Scientist: The target is the bacterial transcriptional repressor SdpR: MNEVFKALSDPTRRRIIQLLGHGERTAGELAASFDMTKPSMSHHFAVLKEAGLIVSRREGQQIFYALNTTVMEDVLARIWDLFGGAESKGRSDT

The starting binder is a nanobody: DVQLQASGGGSVQAGGSLRLSCVASQNLFGLPIMGWYRQVPGSQRERVALIFKTNIDYAGSVEGRFTISRDNAKNSIYLQMNNLKPEDSAVYYCRAIFLGSYWGQGTQVTVSS

Predicted structure:
Amino acid sequence: MNEVFKALSDPTRRRIIQLLGHGERTAGELAASFDMTKPSMSHHFAVLKEAGLIVSRREGQQIFYALNTTVMEDVLARIWDLFGGAESKGRSDT
Amino acid sequence: DVQLQASGGGSVQAGGSLRLSCVASQNLFGLPIMGWYRQVPGSQRERVALIFKTNIDYAGSVEGRFTISRDNAKNSIYLQMNNLKPEDSAVYYCRAIFLGSYWGQGTQVTVSS
Repeated sequence: MNEVFKALSDPTRRRIIQLLGHGERTAGELAASFDMTKPSMSHHFAVLKEAGLIVSRREGQQIFYALNTTVMEDVLARIWDLFGGAESKGRSDT
Repeated sequence: DVQLQASGGGSVQAGGSLRLSCVASQNLFGLPIMGWYRQVPGSQRERVALIFKTNIDYAGSVEGRFTISRDNAKNSIYLQMNNLKPEDSAVYYCRAIFLGSYWGQGTQVTVSS
């Protein structure tokens, strides 16, 4: 989980995650959304992938990225626990 | 960006019911924390209800009278408001939390005594 939050500390990577919240995107589509070079964008993709926040697949010569929904659910569950206060963590009947 | 469209506000007599709806413009795979807030003039927005998957949290002032629900197939949340009181009069806003906050336009609820 610490690696996930470190990956999310960068505003570009948070924006990539937000775009992928709308569905799968190619590497080219994501890069076109930012004023950055393709090598700089590839670094961000690698950091997100190493943290497990995104997954990739190849289709021909294109790479598609998508959210790892399981990891994203875990992130949001941690945020929910903070909003619900300390007692939500300790409920054994859930 | 996600656009949230709230509807269902209106005027009712005390003891009446209303159902608010909030539709997200894009599918977020059921991931966001979503909920309802309300605001009266001169006050801060107050949390009314939050939903995340099957977890629900209500403000104490509405517990037992309001029910939040979520329909992921329609990208929507709902607030069923029963036994309305004049104190429930406010502008109601829906919110989605997904690495940031998205807010809907308000919908006015007015409860007459």

Where do they meet?

Colleague: On a largely helical surface of SdpR, where hydrophobic residues such as Ile17, Met72, Leu76, Trp80 and Phe83 lie alongside the polar Gln18, His22 and Glu73. All three of the nanobody's CDR loops take part. Numbering is sequential along each chain, with no antibody scheme. Every structure and binding effect here is a computed prediction, with no measurement behind it.

Scientist: Mutations are all in the binder, and each variant is compared with the best design so far, the reference. What about Leu28 to Tyr in CDR1, where leucine rests on target Gly21?

Colleague: Predicted affinity increases, and this becomes the reference. Tyrosine covers target His22 as well as Gly21, and binder Leu31 reaches target Thr69. A flat ring probably suits the exposed backbone at a glycine.

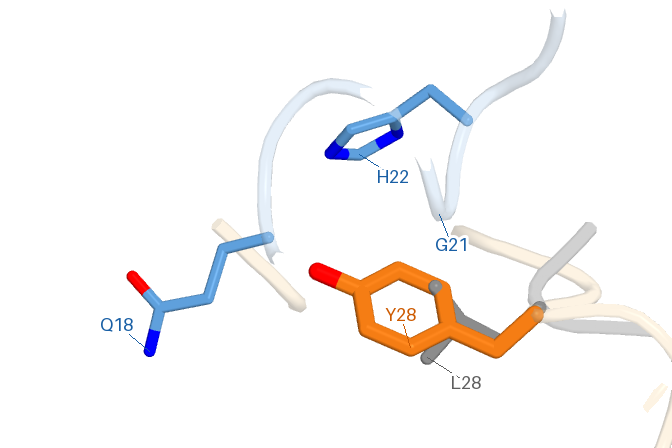
Leu28 to Tyr near target Gln18, Gly21 and His22, with the old side chain gray, the new one orange and target residues blue. In every panel, a dashed line is a polar contact in that particular model; the description keeps to bonds found in a majority of the models.

Scientist: Next door, Asn27 has no steady target contact. What does Asn27 to Arg do?

Colleague: Predicted affinity is about the same, so the reference stays. Arginine lies against target His22 and Gly23, and its backbone hydrogen-bonds to that of Gly21. Binder Gln26 and Tyr28 let go of His22, however, so gains and losses may cancel.

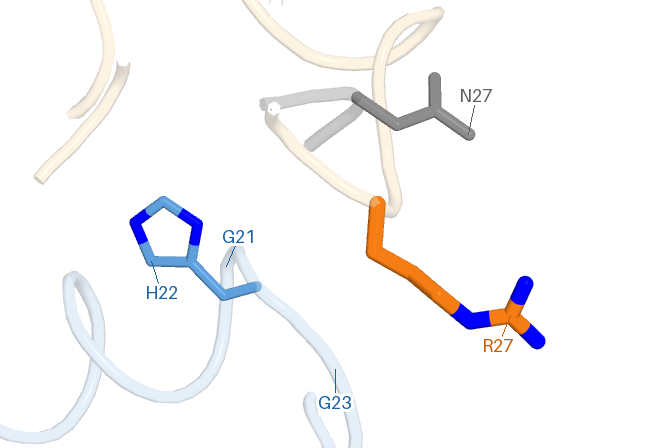
Asn27 to Arg beside target Gly21, His22 and Gly23.

Scientist: And Tyr28 to Ile, replacing the ring on target Gly21 and His22?

Colleague: The model makes binding far less likely. Isoleucine only grazes those residues, and neighboring binder Gln26 and Phe29 lose contacts too. Since leucine served here earlier, branching close to the backbone may be the trouble.

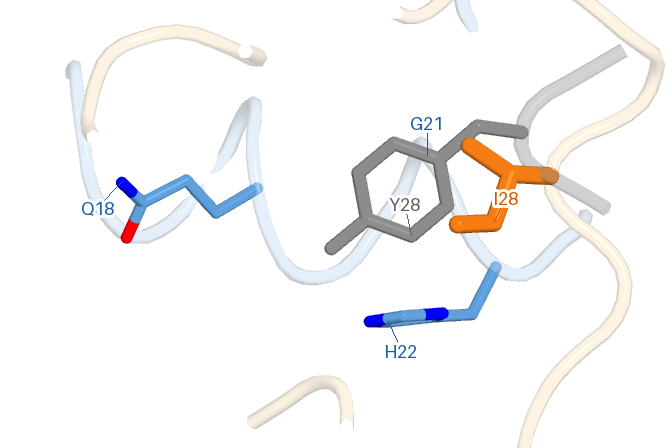
Tyr28 to Ile near target Gln18, Gly21 and His22.

Scientist: In CDR3, Leu99 sits against target Leu8, Ile17 and Met72. How does Leu99 to Phe fare?

Colleague: Predicted affinity decreases. The ring adds target Val75 and Leu76, and the backbone bonds to Gln18, but binder Ile97 leaves target Phe83 and Leu31 leaves Thr69. The extra bulk may shift the rest of the interface.

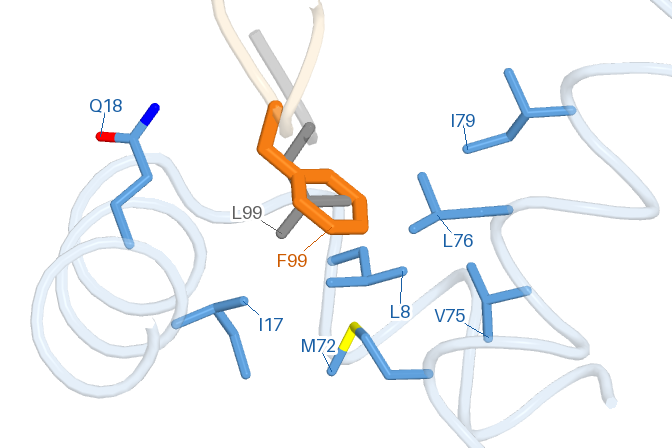
Leu99 to Phe among target Leu8, Ile17, Met72, Val75 and Leu76.

Scientist: Take Phe29 to Met with Ile33 to Asp. Phe29 touches target Gly21, Leu67 and Thr69, while Ile33 touches Ile79 and Trp80.

Colleague: That pair is far less likely to bind, by the model, which finds no reliable arrangement for the complex. Burying a charge against hydrophobic side chains is usually costly, but either mutation could be responsible.

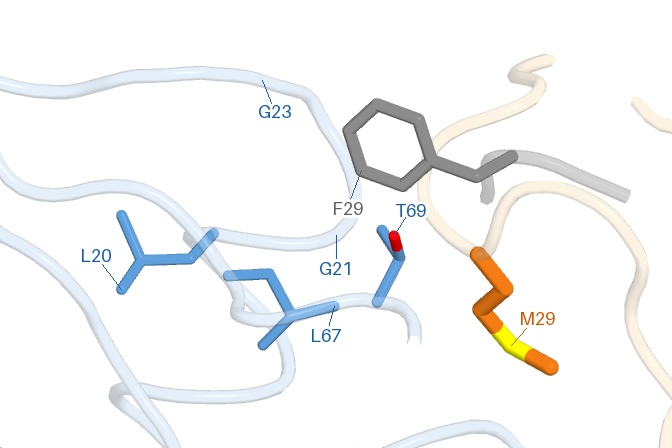
Phe29 to Met, overlaid on the reference pose, near target Gly21, Leu67 and Thr69.

Scientist: What about Tyr28 to Ile with Phe29 to Tyr? Both old rings touch target Gly21, with Tyr28 also on His22 and Phe29 on Leu67 and Thr69.

Colleague: Predicted affinity decreases sharply, and the binder's position is uncertain. Ile28 alone already carries a large penalty, so this says little about Tyr29.

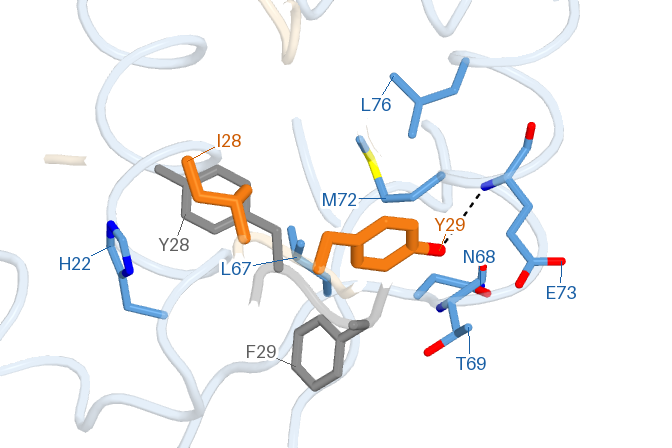
Tyr28 to Ile and Phe29 to Tyr, with target His22, Leu67, Thr69 and Met72.

Scientist: Suppose only Ile33 to Leu, at the contact with target Ile79 and Trp80?

Colleague: Binding becomes much less likely in the model, with no dependable placement. The two side chains are equal in size and both hydrophobic, so isoleucine's shape probably matters, either for the fit or for supporting the loop.

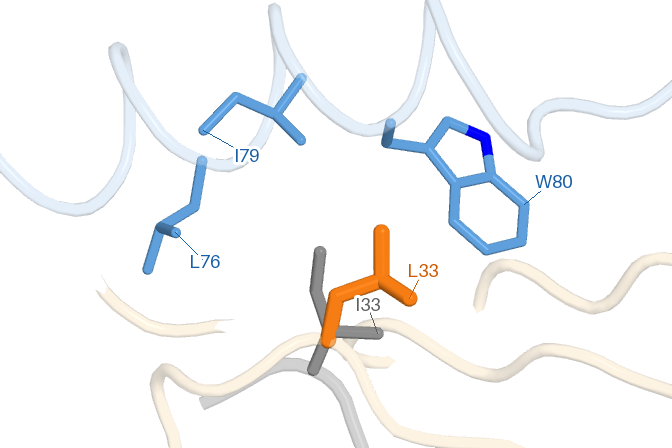
Ile33 to Leu beside target Leu76, Ile79 and Trp80.

Scientist: How about Tyr28 to Pro, again at target Gly21 and His22?

Colleague: There is a large decrease in predicted affinity, and no convincing complex emerges. Proline has little reach and restricts the backbone, which may prevent CDR1 from lying along the target.

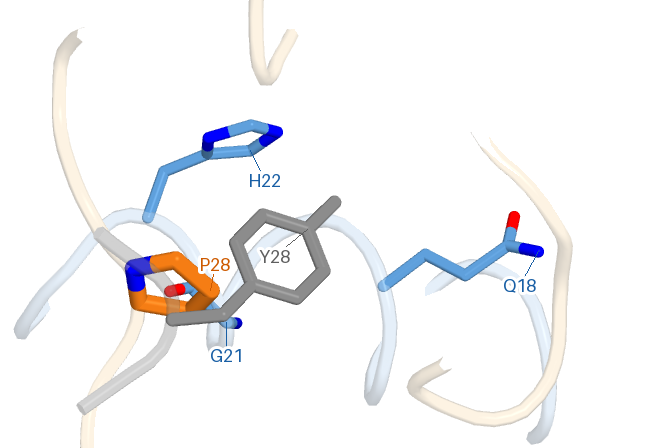
Tyr28 to Pro near target Gln18, Gly21 and His22.

Scientist: And Phe29 to Asn, where the ring meets target Gly21, Leu67 and Thr69?

Colleague: By the model, it is less likely to bind. Asparagine makes no lasting contact, and binder Leu31 loses target Thr69. A short polar side chain presumably cannot replace the ring's packing.

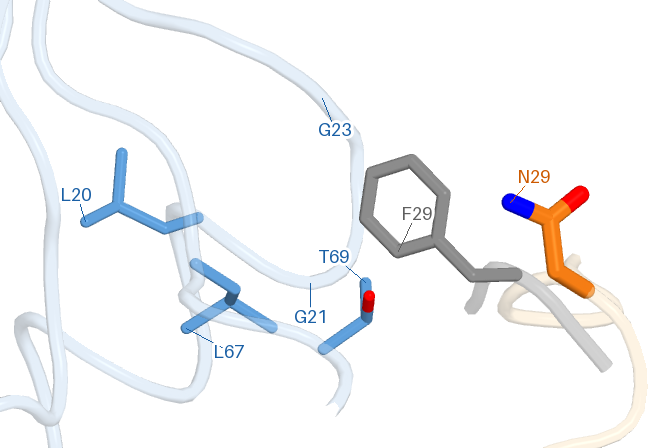
Phe29 to Asn near target Gly21, Leu67 and Thr69.

Scientist: Leu31 lies against target Thr69 and Glu73. What happens with Leu31 to Lys?

Colleague: Predicted affinity decreases greatly, and the model cannot settle on a binding geometry. Although Glu73 offers an opposite charge, target Leu67, Met72 and Leu76 are nearby, and that setting likely favors a nonpolar residue.

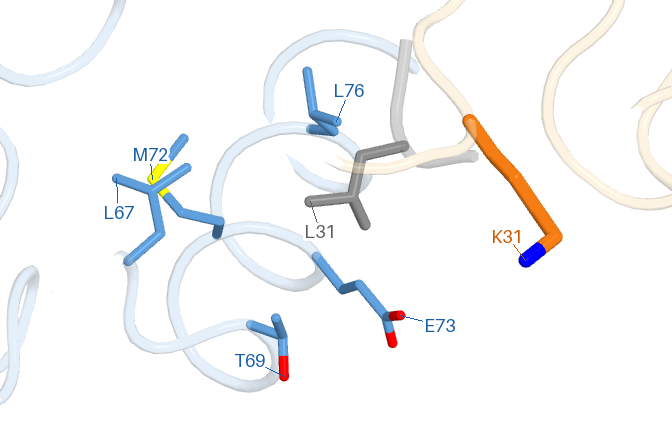
Leu31 to Lys among target Leu67, Thr69, Met72, Glu73 and Leu76.

Scientist: In CDR3, Ile97 touches target Phe83. What does Ile97 to Tyr give?

Colleague: A large increase in predicted affinity, making this the reference, with Tyr28 retained. Tyrosine spans target Leu76, Ile79 and Phe83. Binder Leu31 also gains target Met72, and the backbone of binder Phe98 bonds to target Gln18. The ring seems to fill hydrophobic space that isoleucine leaves open.

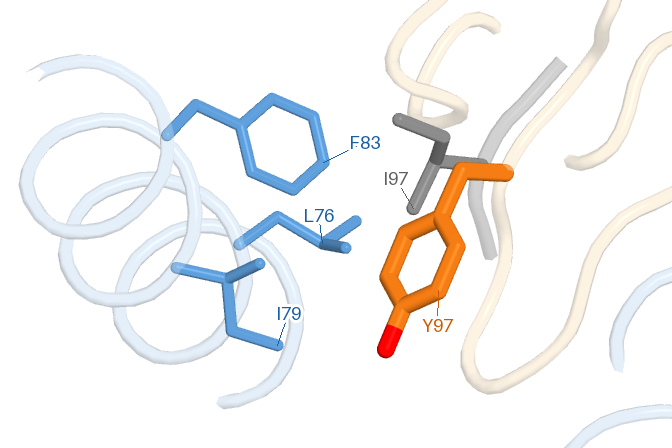
Ile97 to Tyr against target Leu76, Ile79 and Phe83.

Scientist: Over in CDR2, Asp57 leans on target Trp80. And Asp57 to Thr?

Colleague: Predicted affinity hardly moves, so the reference is unchanged. Threonine keeps the Trp80 contact, suggesting that the negative charge is dispensable.

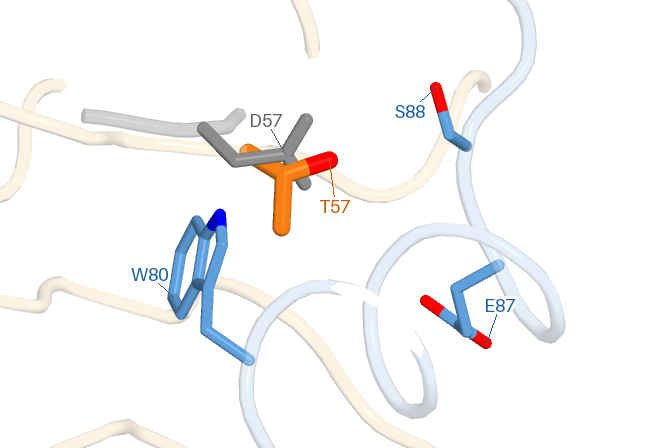
Asp57 to Thr near target Trp80, Glu87 and Ser88.

Scientist: Consider Phe52 to Leu with Gly100 to Ala. Phe52, in CDR2, covers target Leu76, Ala77 and Trp80, while Gly100, in CDR3, just brushes Gln18.

Colleague: The model rates this less likely to bind. Leu52 loses Ala77, Ala100 still only brushes Gln18, and binder Leu99 loses its backbone bond to Gln18. Reduced coverage or a stiffer CDR3 could be the cause.

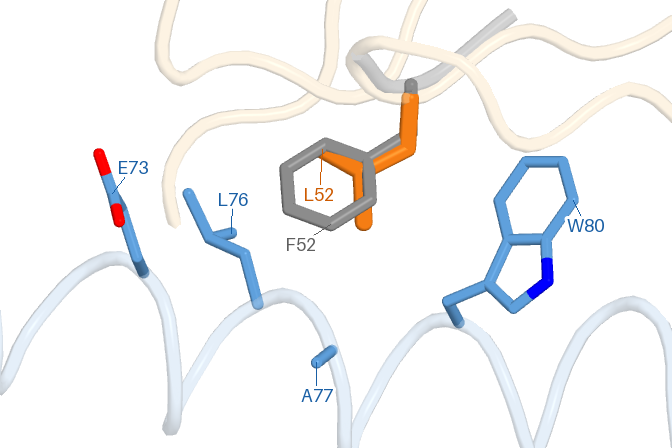
Phe52 to Leu beside target Glu73, Leu76, Ala77 and Trp80.

Scientist: What of Tyr97 to Trp with Leu99 to Tyr? Tyr97 contacts target Leu76, Ile79 and Phe83. Leu99 contacts Leu8, Arg14, Ile17 and Met72, with its backbone bonded to Gln18.

Colleague: Predicted affinity decreases steeply, leaving no trustworthy structure. Two enlargements may overcrowd CDR3. That would fit the earlier Phe99 result, though Trp97 is never tested alone.

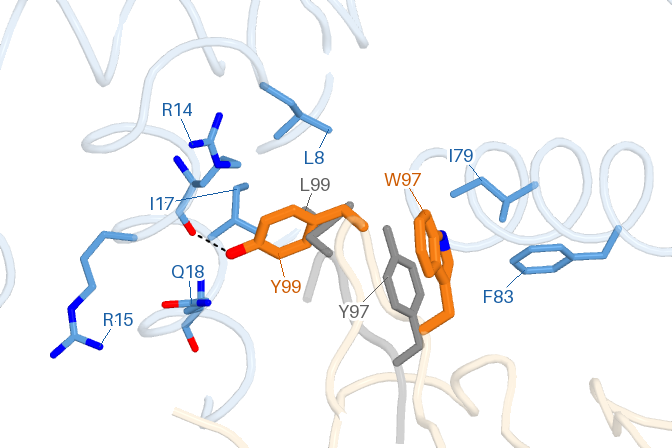
Tyr97 to Trp and Leu99 to Tyr, with target Leu8, Arg14, Ile17, Ile79 and Phe83.

Scientist: Between them, Phe98 nestles against target Ile17, Gln18, Met72 and Leu76, and bonds to Gln18 through its backbone. How does Phe98 to Tyr do?

Colleague: It is far less likely to bind, according to the model. Tyrosine keeps those contacts and adds target Gly21 and Leu67, but binder Phe29 loses Leu67 and Thr69, and Leu31 loses Met72. The hydroxyl may be poorly accommodated in this nonpolar pocket and displace CDR1.

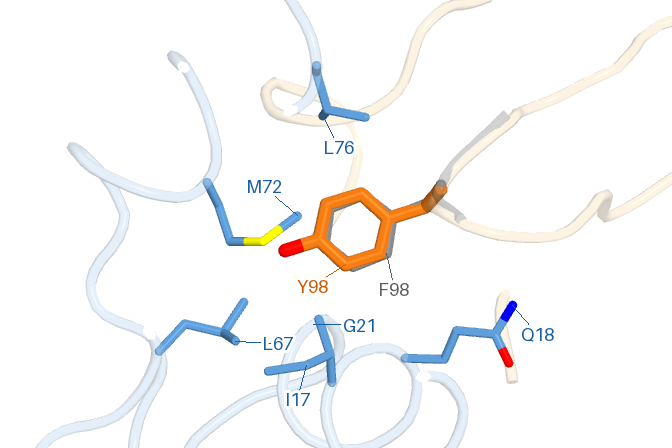
Phe98 to Tyr among target Ile17, Gln18, Gly21, Leu67, Met72 and Leu76.

Scientist: And Pro32 to Leu with Asp57 to Asn? Pro32, in CDR1, makes no steady target contact, and Asp57 rests on target Trp80.

Colleague: Predicted affinity increases, and both mutations join the reference. Leu32 stays off the target and Asn57 stays on Trp80, so their own contacts don't explain it. CDR1 rearranges: binder Asn27 hydrogen-bonds to the backbone of target Gly21 and His22, while Gln26 and Tyr28 give up packing against His22. Removing proline may free the loop, but neither mutation is tested alone.

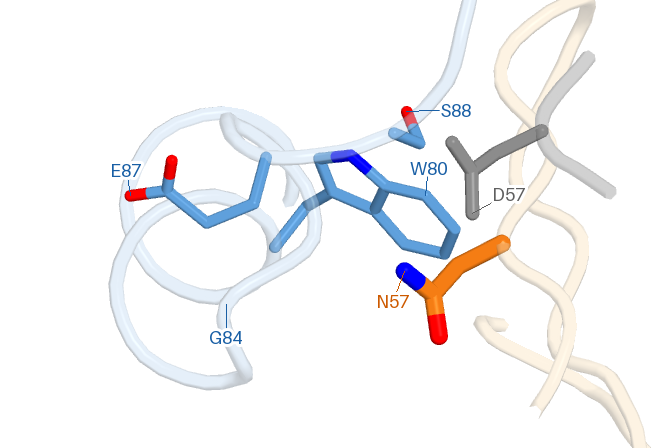
Asp57 to Asn near target Trp80, Gly84, Glu87 and Ser88.

Scientist: What about Tyr58 to Gln with Phe98 to Met? Tyr58, in CDR2, has no stable contact. Phe98 now touches target Ile17, Gln18, Leu67, Met72 and Leu76.

Colleague: The modelled affinity decreases. Gln58 merely skims target Glu87. Met98 retains Ile17, Leu76 and the backbone bond to Gln18, but loses the other packing. Poorer filling of the pocket is plausible, though Gln58 may contribute.

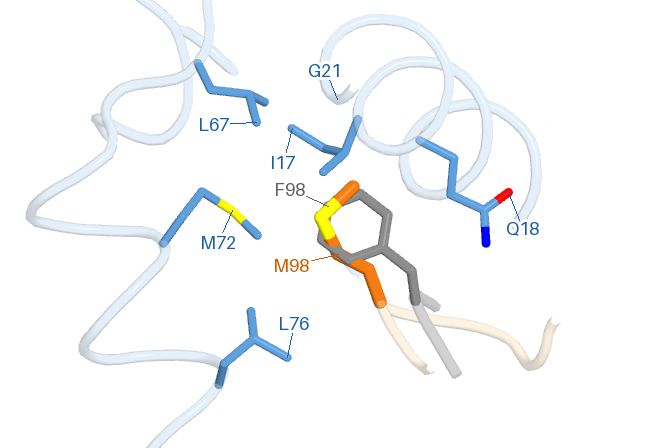
Phe98 to Met among target Ile17, Gln18, Leu67, Met72 and Leu76.

Scientist: Then Arg95 to Gly with Phe98 to Gly? Arg95, in CDR3, scarcely reaches target Phe83, while Phe98 occupies that same pocket.

Colleague: The computed likelihood of binding falls a long way, and the complex has no well-defined arrangement. Losing the ring would empty the pocket, and two glycines may loosen the loop, but the effects cannot be separated.

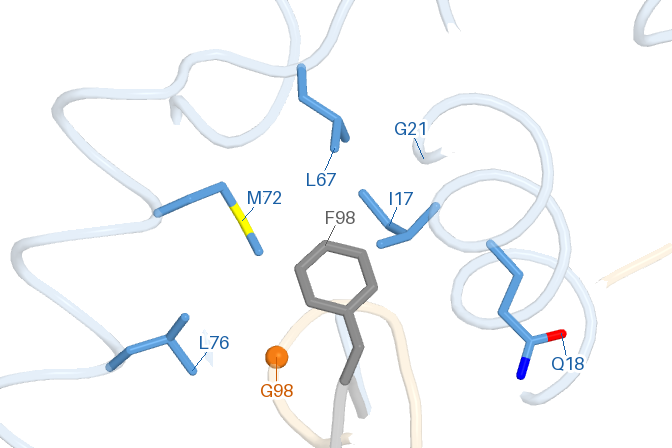
Phe98 to Gly among target Ile17, Gln18, Leu67, Met72 and Leu76.

Scientist: And Phe98 to Ser by itself, in the pocket formed by target Ile17, Gln18, Leu67, Met72 and Leu76?

Colleague: Predicted affinity decreases by a wide margin. Serine makes only a glancing contact with Leu76, while binder Tyr97 loses Leu76 and Leu99 loses target Arg14. The ring apparently both fills the pocket and steadies its neighbors.

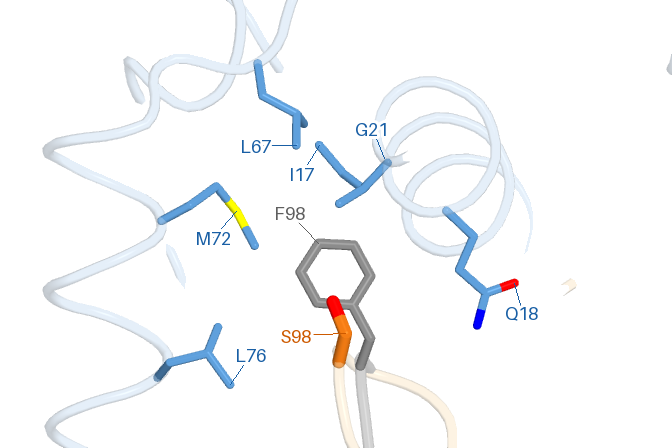
Phe98 to Ser among target Ile17, Gln18, Leu67, Met72 and Leu76.

Scientist: Which design comes out best overall?

Colleague: The one carrying Leu28 to Tyr, Pro32 to Leu, Asp57 to Asn and Ile97 to Tyr. Its predicted affinity is far above the start's, and its interface is modelled with confidence. Its sequence is: DVQLQASGGGSVQAGGSLRLSCVASQNYFGLLIMGWYRQVPGSQRERVALIFKTNINYAGSVEGRFTISRDNAKNSIYLQMNNLKPEDSAVYYCRAYFLGSYWGQGTQVTVSS

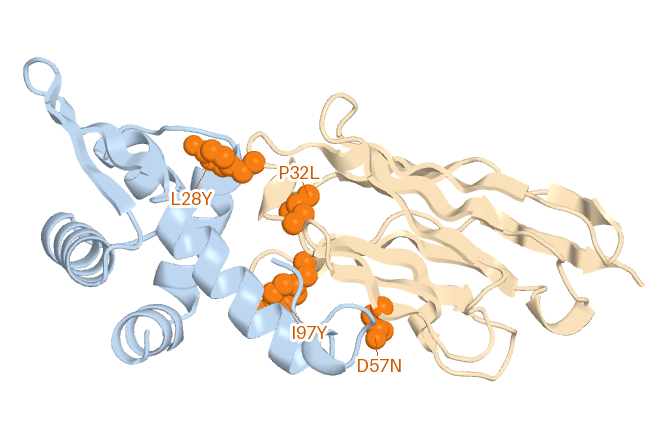
The whole final complex, with the target pale blue, the binder pale orange and side chains that differ from the start as orange spheres.

Scientist: So what does this target want from a binder?

Colleague: The predictions favor closely fitted hydrophobic side chains, above all in CDR3. That means Tyr97 across target Leu76, Ile79 and Phe83, Phe98 in the pocket around Ile17, Leu67 and Met72, and Leu99 toward Leu8. The backbone at binder positions 98 and 99 hydrogen-bonds to target Gln18.

In CDR1 they favor Tyr28, which ends up on target Gly21, Leu67 and Thr69, along with Phe29, a nonpolar Leu31 and specifically isoleucine at 33. CDR2 covers target Trp80 with Leu50 and Phe52, and position 57 accepts several small polar residues. Binder Asp1 and Lys53 form salt bridges with target Arg15 and Glu73, though neither is tested.

The predictions argue against isoleucine or proline at binder position 28, lysine at 31, a small polar residue at 29 or 98, an added hydroxyl at 98 and extra bulk at 99. A side chain that touches more of the target can still lower predicted affinity, particularly when its neighbors lose their own contacts.